A minibinder against Algoriphagus cytidine deaminase, variant by variant

The starting design is an 85-residue minibinder that rests a strand and a helix against its target, cytidine deaminase from Algoriphagus. All structures and binding outcomes described here are computed predictions, not measurements.

Target sequence: MSKKIKIEAEFEELAWEELTIEEQQLMMRARKVSESAYAPYSDFHVGAAVRLESGEILQSSNQENVSFPVGVCAERLVLGYAGANFPDLAVKEIAIVARRKGEEIWAGVSPCGLCRQTINEMEMRFNRPISILIQNPDGSVFRFQGIQTLLPFKFDDLNA

Starting design: GIKIKARLKGNIVIADVEFNGKKTELTLDLQKEGGTLITELYDIGDFTEEEVKVVHLYLSFALAEVYAKYDVEPEDEVEFSREFN

Structure prediction before any mutation:
């Protein structure tokens, strides 16, 4: 019988008022930028905002393409911009929100595999975990410390 | 790199993994207890604990792609494969 390895990760589910003012600001920037998403094929508007260690906030939204490989998710776009334009600054936090066009309620959406790999690369580049904030439909926010804590669960399982 | 060939059913993943010149068919049991996510990994062959943590991380990338692409129900069995450099 082989060895058994157990890996545990904690995450936080926070009410809006439990977020710091800075975290609320970041979430609001992600919400705002989601309105400029170009998503005619999925109708799903995603916004992402990052805070650099300088305090500066960068933001972007998903930009779809009829040729799927050409499209870019919000997270990859903003992290790529951060790496290109601020190559010496670590990313401290990333906020991610999503909803269908015209709906008021936010969907619970976690980063896809490509976005997770992008976050992981940034963490390795600066030897520092990124705090990840994800908007839930009930108004609460999940907070994860580092991409490794965002385990391979379907997002609905996290809310169950 | 890491090569993964796996199947998912419910909270169980059975994965053929090739990493660092080692190869095994390991099992992941995915659990949640309140605000804690728990992964138990069995049948890890010759992988060290640090190698298992890397395998776990890359399996999480592959599973996230599966969940993004498919509307997986608990009774579904989904096969997937992925290679990372």
């Amino acid at each position: 019988m082989s060895k058994k390895i157990k890996i545990e990760a904690e995450f936080e589910e926070l009410a809006w008022e439990e977020l710091t003012i800075e975290e609320q600001q970041l979430m609001m920037r992600a919400r705002k930028v989601s309105e400029s998403a170009y998503a005619p094929y999925s109708d799903f508007h995603v916004g992402a905002a990052v805070r650099l260690e300088s305090g500066e906030i960068l933001q972007s939204s998903n930009q779809e393409n009829v040729s799927f490989p050409v499209g870019v998710c919000a997270e990859r776009l903003v992290l790529g911009y951060a790496g290109a334009n601020f190559p010496d600054l670590a990313v401290k936090e990333i906020a991610i929100v999503a909803r269908r066009k015209g709906e008021e309620i936010w969907a619970g959406v976690s980063p896809c595999g490509l976005c997770r790999q992008t976050i992981n690369e940034m963490e390795m580049r600066f030897n520092r975990p990124i705090s990840i904030l994800i908007q839930n439909p009930d108004g609460s926010v999940f907070r994860f410390q580092g991409i490794q804590t965002l385990l391979p669960f379907k997002f609905d399982d996290l809310n169950a | 790199g890491i090569k993964i060939k796996a199947r998912l059913k419910g909270n169980i993943v059975i994965a053929d993994v090739e990493f660092n010149g080692k190869k095994t068919e390991l099992t992941l049991d995915l659990q949640k207890e309140g605000g804690t996510l728990i992964t138990e990994l069995y049948d890890i062959g010759d992988f060290t604990e640090e190698e298992v943590k890397v395998v776990h991380l890359y399996l999480s990338f592959a599973l996230a792609e599966v969940y993004a692409k498919y509307d997986v129900e608990p009774e579904d069995e989904v096969e997937f494969s992925r290679e990372f450099n």

The binder's strand 4 pairs with the target's N-terminal strand: binder G35, L37, T39 and L41 form backbone hydrogen bonds with target F11, A9, I7 and I5, respectively. Alongside it, the binder's helix 1 sets F61 against target R116, Q117 and N120, while S60, L63 and Y67 meet the target loop from P152 to K154.

Each variant is built on and compared with the template, meaning the best design so far. Mutations are always in the binder.

What happens with I44Q/L57H, in the loop after strand 4 and in helix 1?

Prediction: The pair is predicted to weaken binding greatly. In the template, binder I44 lies against target K3 and I5, and binder L57 against target Q148. The variant cannot be placed reliably, so its contacts are unknown. Making both side chains more polar may cost hydrophobic packing, but neither mutation can be blamed alone. The starting design remains the template.

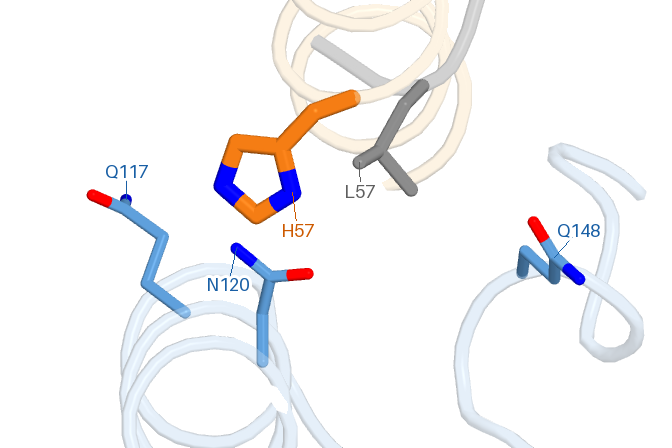
L57H is overlaid on the template's pose near target Q117, N120 and Q148, with the old side chain gray, the new one orange and target residues blue. Dashes in these pictures mark polar contacts in a single prediction; only those that persist from model to model count as bonds in the text.

How does G35K/L41I fare, with a mutation toward each end of the paired strand?

Prediction: It is predicted to strengthen binding, and it becomes the template. Binder K35 keeps glycine's backbone bond to target F11 and adds a side chain that lies against F11 and forms a salt bridge with target E13. Binder I41 keeps the backbone bond to target I5 but loses leucine's contact with I7. The gain could come from the new side chain at 35 or from the preference of beta-branched isoleucine for strands.

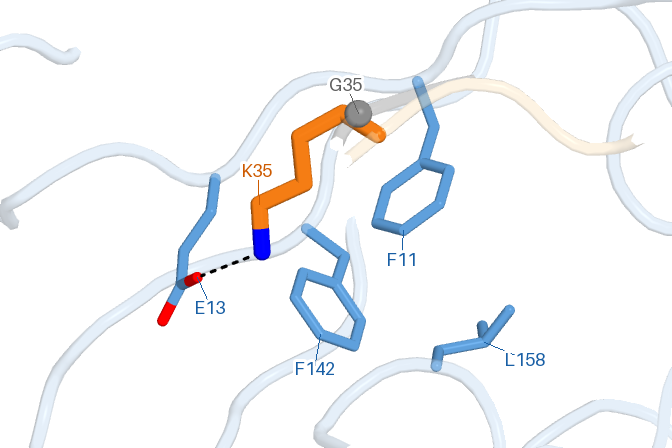
G35K is shown with target F11, E13, F142 and L158.

What about L30K/L57N, which replaces leucines in strand 3 and helix 1 with polar residues?

Prediction: Modelled binding is essentially unchanged, and the template stays. Binder K30 touches target P152 and F153 as leucine does, adding a hydrogen bond to the P152 backbone. Lysine's long hydrocarbon stem probably stands in for leucine. At binder position 57, both leucine and asparagine only graze the target, so there may be little to lose.

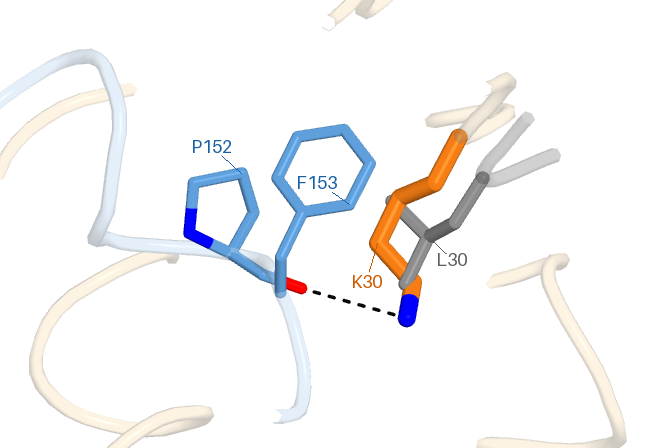
L30K is shown beside target P152 and F153.

What follows from E65D, which shortens an acidic side chain in helix 1 by one carbon?

Prediction: This mutation alone is predicted to strengthen binding, and it is carried forward. Binder E65 merely brushes target G113 and Q117, whereas D65 hydrogen bonds to the backbone of G113. That glycine begins a target helix, where exposed backbone NH groups welcome a carboxylate, and the shorter side chain seems to have the reach that suits it. Binder L57 and F84 also regain contact with target Q148 and Q117, respectively.

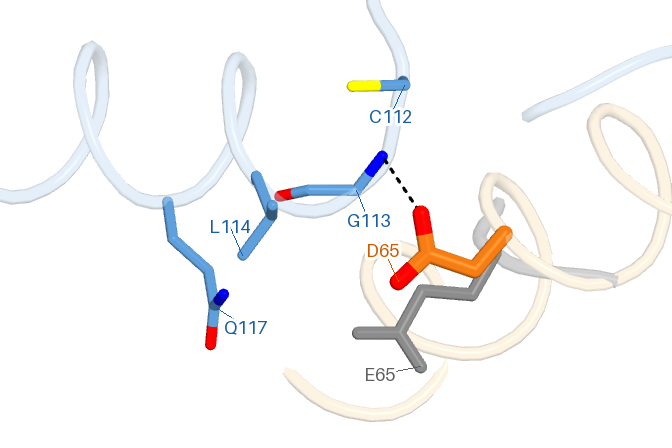
E65D is shown with target C112, G113, L114 and Q117.

How does the design respond to K35M/T39W/Y67Q, spread over a loop, strand 4 and helix 1?

Prediction: Binding is predicted to weaken, so the template stands. Binder M35 still touches target F11 and E13 but cannot form the salt bridge. Binder W39 keeps the backbone bond to target I7 and also reaches P152. Binder Y67 covers target P152, F153 and K154, which Q67 hardly meets. Losing that aromatic surface is a plausible cause, though it is not isolated here.

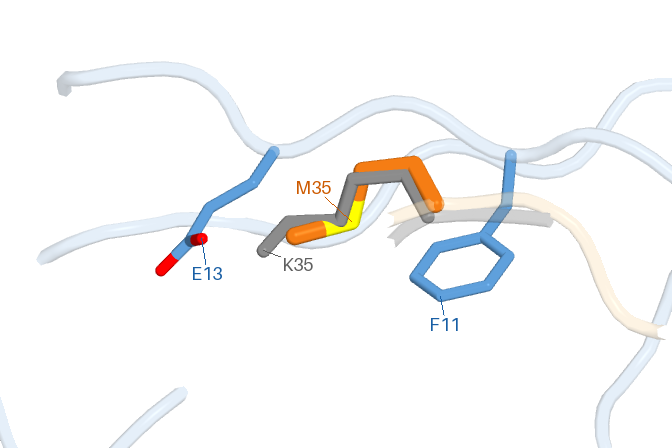
K35M is shown next to target F11 and E13.

Suppose helix 1 takes D65M/Y67D: what then?

Prediction: The combination is predicted to weaken binding and is set aside. Binder M65 rests on target G113 and L114 but gives up aspartate's hydrogen bond. Binder D67 makes no lasting contact where tyrosine spans target P152 to K154. The new methionine packing apparently cannot make up for these losses.

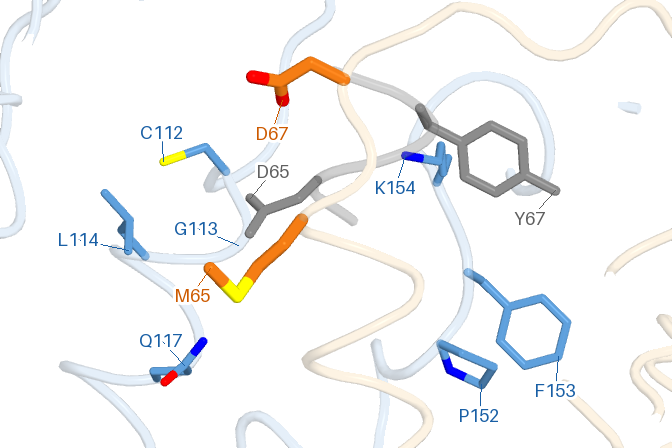
D65M and Y67D are shown with target C112, G113, L114, Q117, P152, F153 and K154.

What is the effect of T36E/I41Y/V72W, in strand 4 and the loop after helix 1?

Prediction: Together they are predicted to weaken binding, and none is kept. Binder E36 touches target E10 as threonine does, but now brings like charges together. Binder Y41 retains its backbone bond and adds packing against target I5 and I7. Binder W72 loses valine's backbone hydrogen bond to target K154 and finds no stable replacement. Repulsion, the lost bond or the loss of beta-branched residues could each contribute.

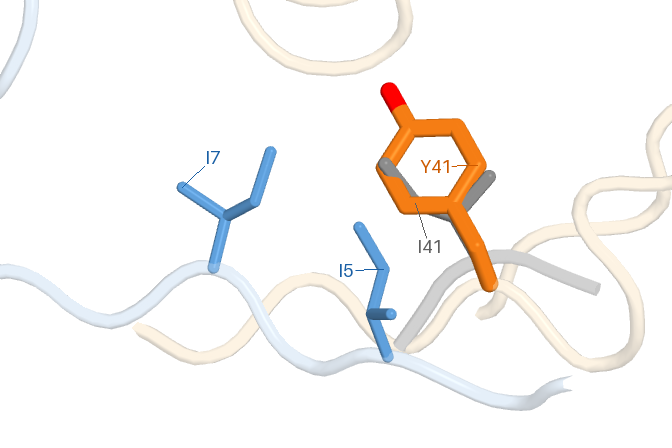
I41Y is shown against target I5 and I7.

Where does E40F/E49D/A64L lead, with one mutation in strand 4 and two in helix 1?

Prediction: Binding is predicted to weaken sharply, leaving the template in place. Binder F40 loses glutamate's salt bridge to target K4 and only skims the strand. Binder D49 stays on target I5 and gains a salt bridge to K3. Binder A64 sits against target C112 and R116, while L64 meets R116 and L151. Leucine may be too bulky where the helix comes close to the target, but the mutations' effects cannot be separated.

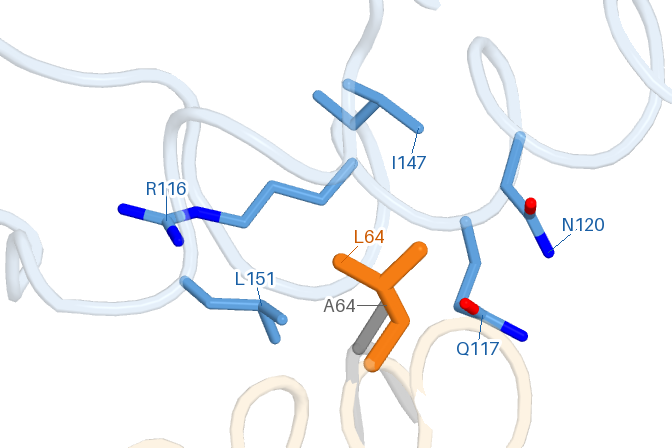
A64L is shown with target R116, Q117, N120, I147 and L151, the template overlaid on the variant's pose.

What does L57Y do by itself in helix 1?

Prediction: Tyrosine is predicted to weaken binding, so leucine stays. Binder L57 touches target Q148, whereas Y57 hydrogen bonds to target N120 and reaches M124. Meanwhile, binder F61 loses contact with target R116, and binder F84 with target Q117. The ring seems to gain its contacts at the expense of others. A poor fit for rings would also agree with the earlier histidine and asparagine variants.

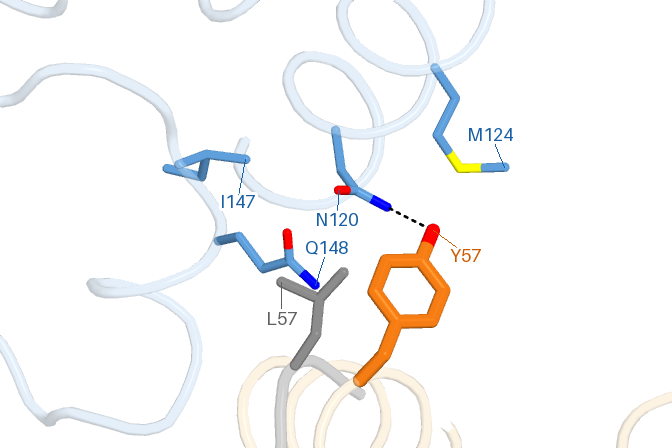
L57Y is shown with target N120, M124, I147 and Q148.

What if K35W puts a large aromatic residue in the loop before strand 4?

Prediction: Binding is expected to stay about the same, and the template keeps lysine. Binder W35 preserves the backbone bond to target F11 and the packing against F11 and E13. It loses the salt bridge and reaches target F142, an exchange with no clear net effect.

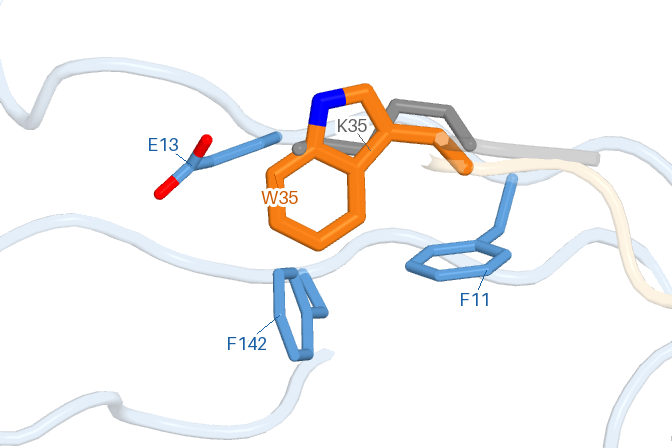
K35W is shown with target F11, E13 and F142.

And what if K35N puts a small polar residue there?

Prediction: Computed binding again holds level, and lysine is retained. Binder N35 keeps the backbone bond and packing with target F11 but no longer contacts E13. The salt bridge therefore looks dispensable, which suggests that its loss does not explain the result for K35M/T39W/Y67Q.

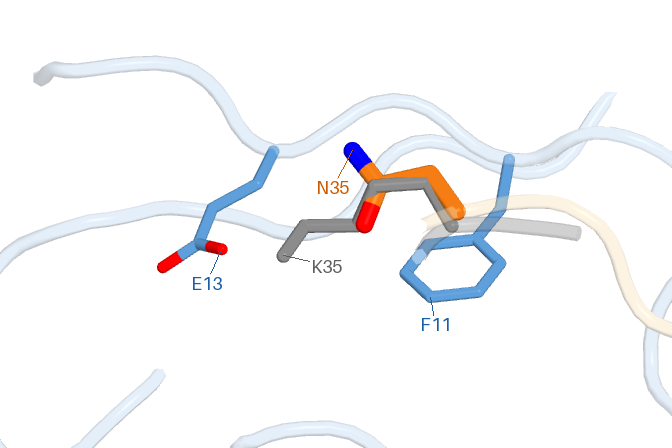
K35N is shown beside target F11 and E13.

How does K32V/E40F/L63I turn out, across strand 3, strand 4 and helix 1?

Prediction: The trio is predicted to strengthen binding and gives the new template. Binder K32 touches target F11, while V32 makes a hydrophobic contact with target L158. Binder F40 trades the salt bridge with target K4 for packing against K4 and K6, probably along their hydrocarbon stems. Binder I63 meets target P152 as leucine does, and binder F61 gains target I147. No single mutation can take the credit, but E40F is evidently tolerated here, which shifts suspicion in its earlier variant toward E49D or A64L.

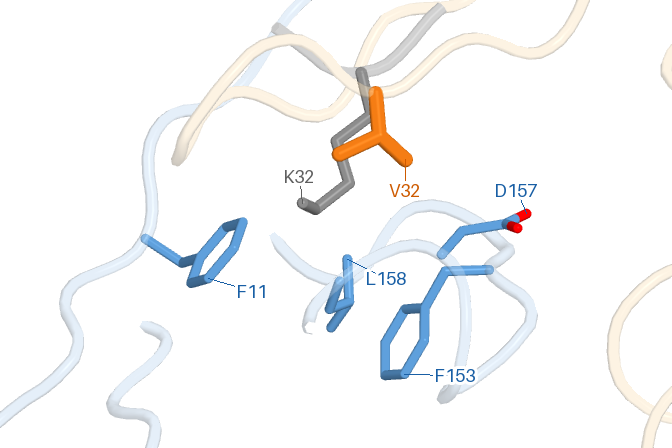
K32V is shown with target F11, F153, D157 and L158.

What comes of T36R/V52M/D65N, in strand 4 and helix 1?

Prediction: This variant is predicted to weaken binding greatly and is dropped. Binder T36 touches target E8, while R36 instead forms a backbone bond with target F11, hinting at a local shift of the strand. Binder M52 still meets target I5, and binder N65 still hydrogen bonds to target G113. Losing aspartate's charge may matter, but the contacts do not explain so large a change.

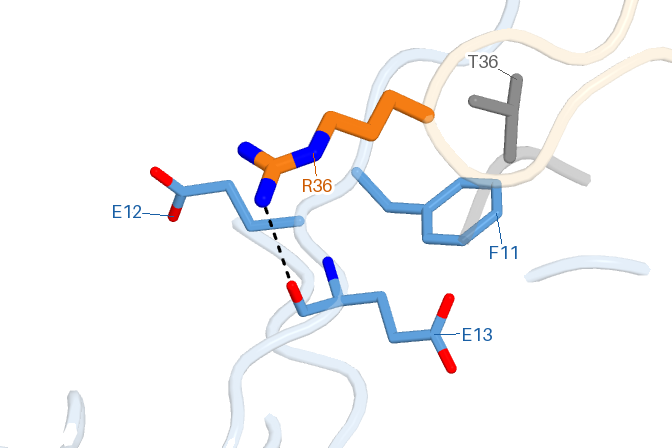
T36R is shown with target F11, E12 and E13, the template overlaid on the variant's pose.

What should we expect from L37W/I38D/F84N, in strands 4 and 5?

Prediction: Binding is predicted to weaken severely, and the template is unchanged. There, binder L37 nestles against target L151 and F153, binder I38 against target K6 and E8, and binder F84 against target Q117. No trustworthy arrangement emerges for the variant, so any explanation is tentative. Tryptophan may crowd leucine's site, aspartate suits strands poorly and may repel target E8, and asparagine offers less packing surface.

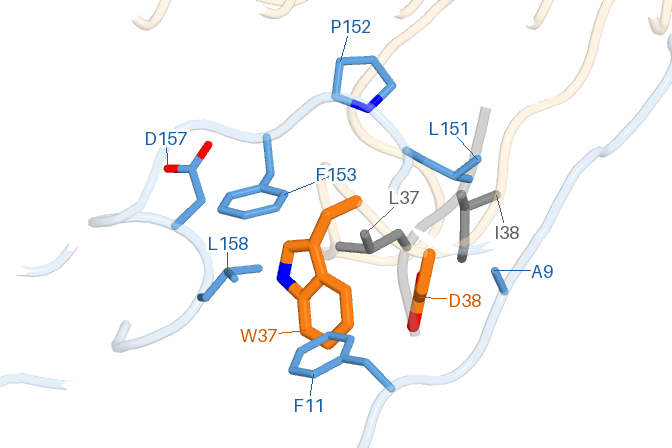
L37W and I38D are overlaid on the template's pose near target A9, F11, L151, P152, F153, D157 and L158.

How does K53L, a lone mutation in helix 1, affect the design?

Prediction: It is predicted to weaken binding greatly and is not adopted. Binder K53 scarcely reaches target I7, yet with leucine the binder takes a different pose, placing L53 against target G113 and L114. Lysine may help specify the orientation by keeping this surface polar, although its direct contacts give no explanation.

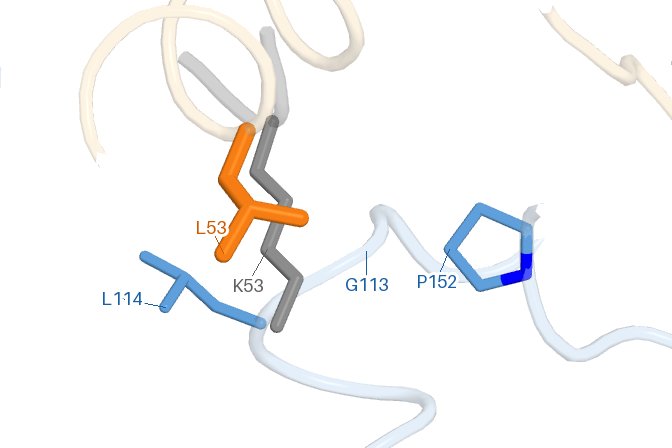
K53L is shown with target G113, L114 and P152, the template overlaid on the variant's pose.

What results from K53A/I63R, both in helix 1?

Prediction: The pair is predicted to weaken binding sharply, so the template holds. Binder A53 loses even lysine's faint contact. Binder R63 stays against target P152, adding a hydrogen bond to its backbone and a salt bridge to target D157. However, binder V32 and F61 lose target L158 and I147, respectively. Either that lost hydrophobic packing or the removal of K53 could outweigh the new polar bonds.

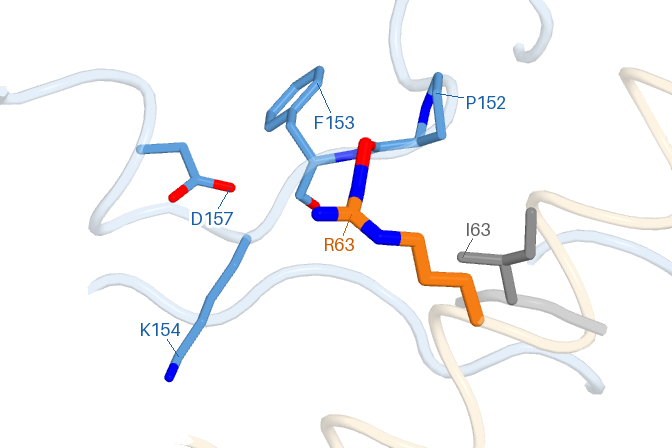
I63R is shown with target P152, F153, K154 and D157.

The best design overall carries K32V/G35K/E40F/L41I/L63I/E65D. It is predicted to bind far more strongly than the starting design, and its interface is modelled with confidence.

Final design: GIKIKARLKGNIVIADVEFNGKKTELTLDLQVEGKTLITFIYDIGDFTEEEVKVVHLYLSFAIADVYAKYDVEPEDEVEFSREFN

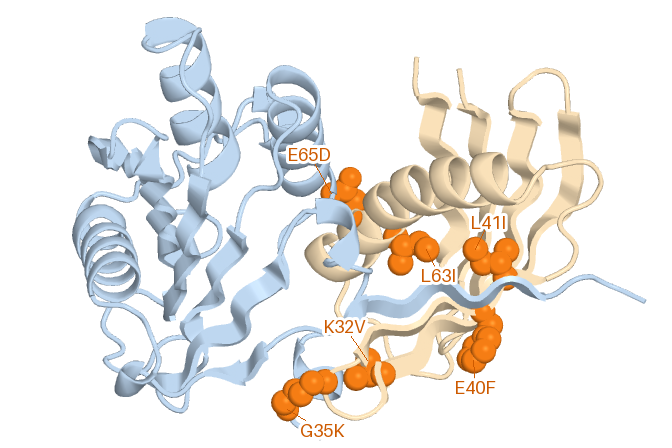
The whole final complex is shown with the target pale blue, the binder pale orange and the side chains that differ from the start as orange spheres.

What, then, does this target want from a binder? The predictions favor backbone pairing from binder positions 35, 37, 39 and 41 to target F11, A9, I7 and I5, supported by hydrophobic side chains such as V32, L37, I38, F40, I41 and I44. Position 35 accepts lysine, tryptophan or asparagine. On the binder's helix, they favor aspartate at 65 facing target G113 and lysine at 53, each backed by a single mutation. Combined mutations suggest, less firmly, an aliphatic residue at 63 against target P152, a small one at 64 and an aromatic one at 67 over target F153 and K154. Binder F61 lies against the target helix but is never varied.

The predictions disfavor tyrosine at binder position 57, leucine at 53, and combinations that put polar residues at 38, 44, 63 or 67 or extra bulk at 37 or 64. They also caution against new hydrogen bonds or salt bridges that come at the price of existing packing.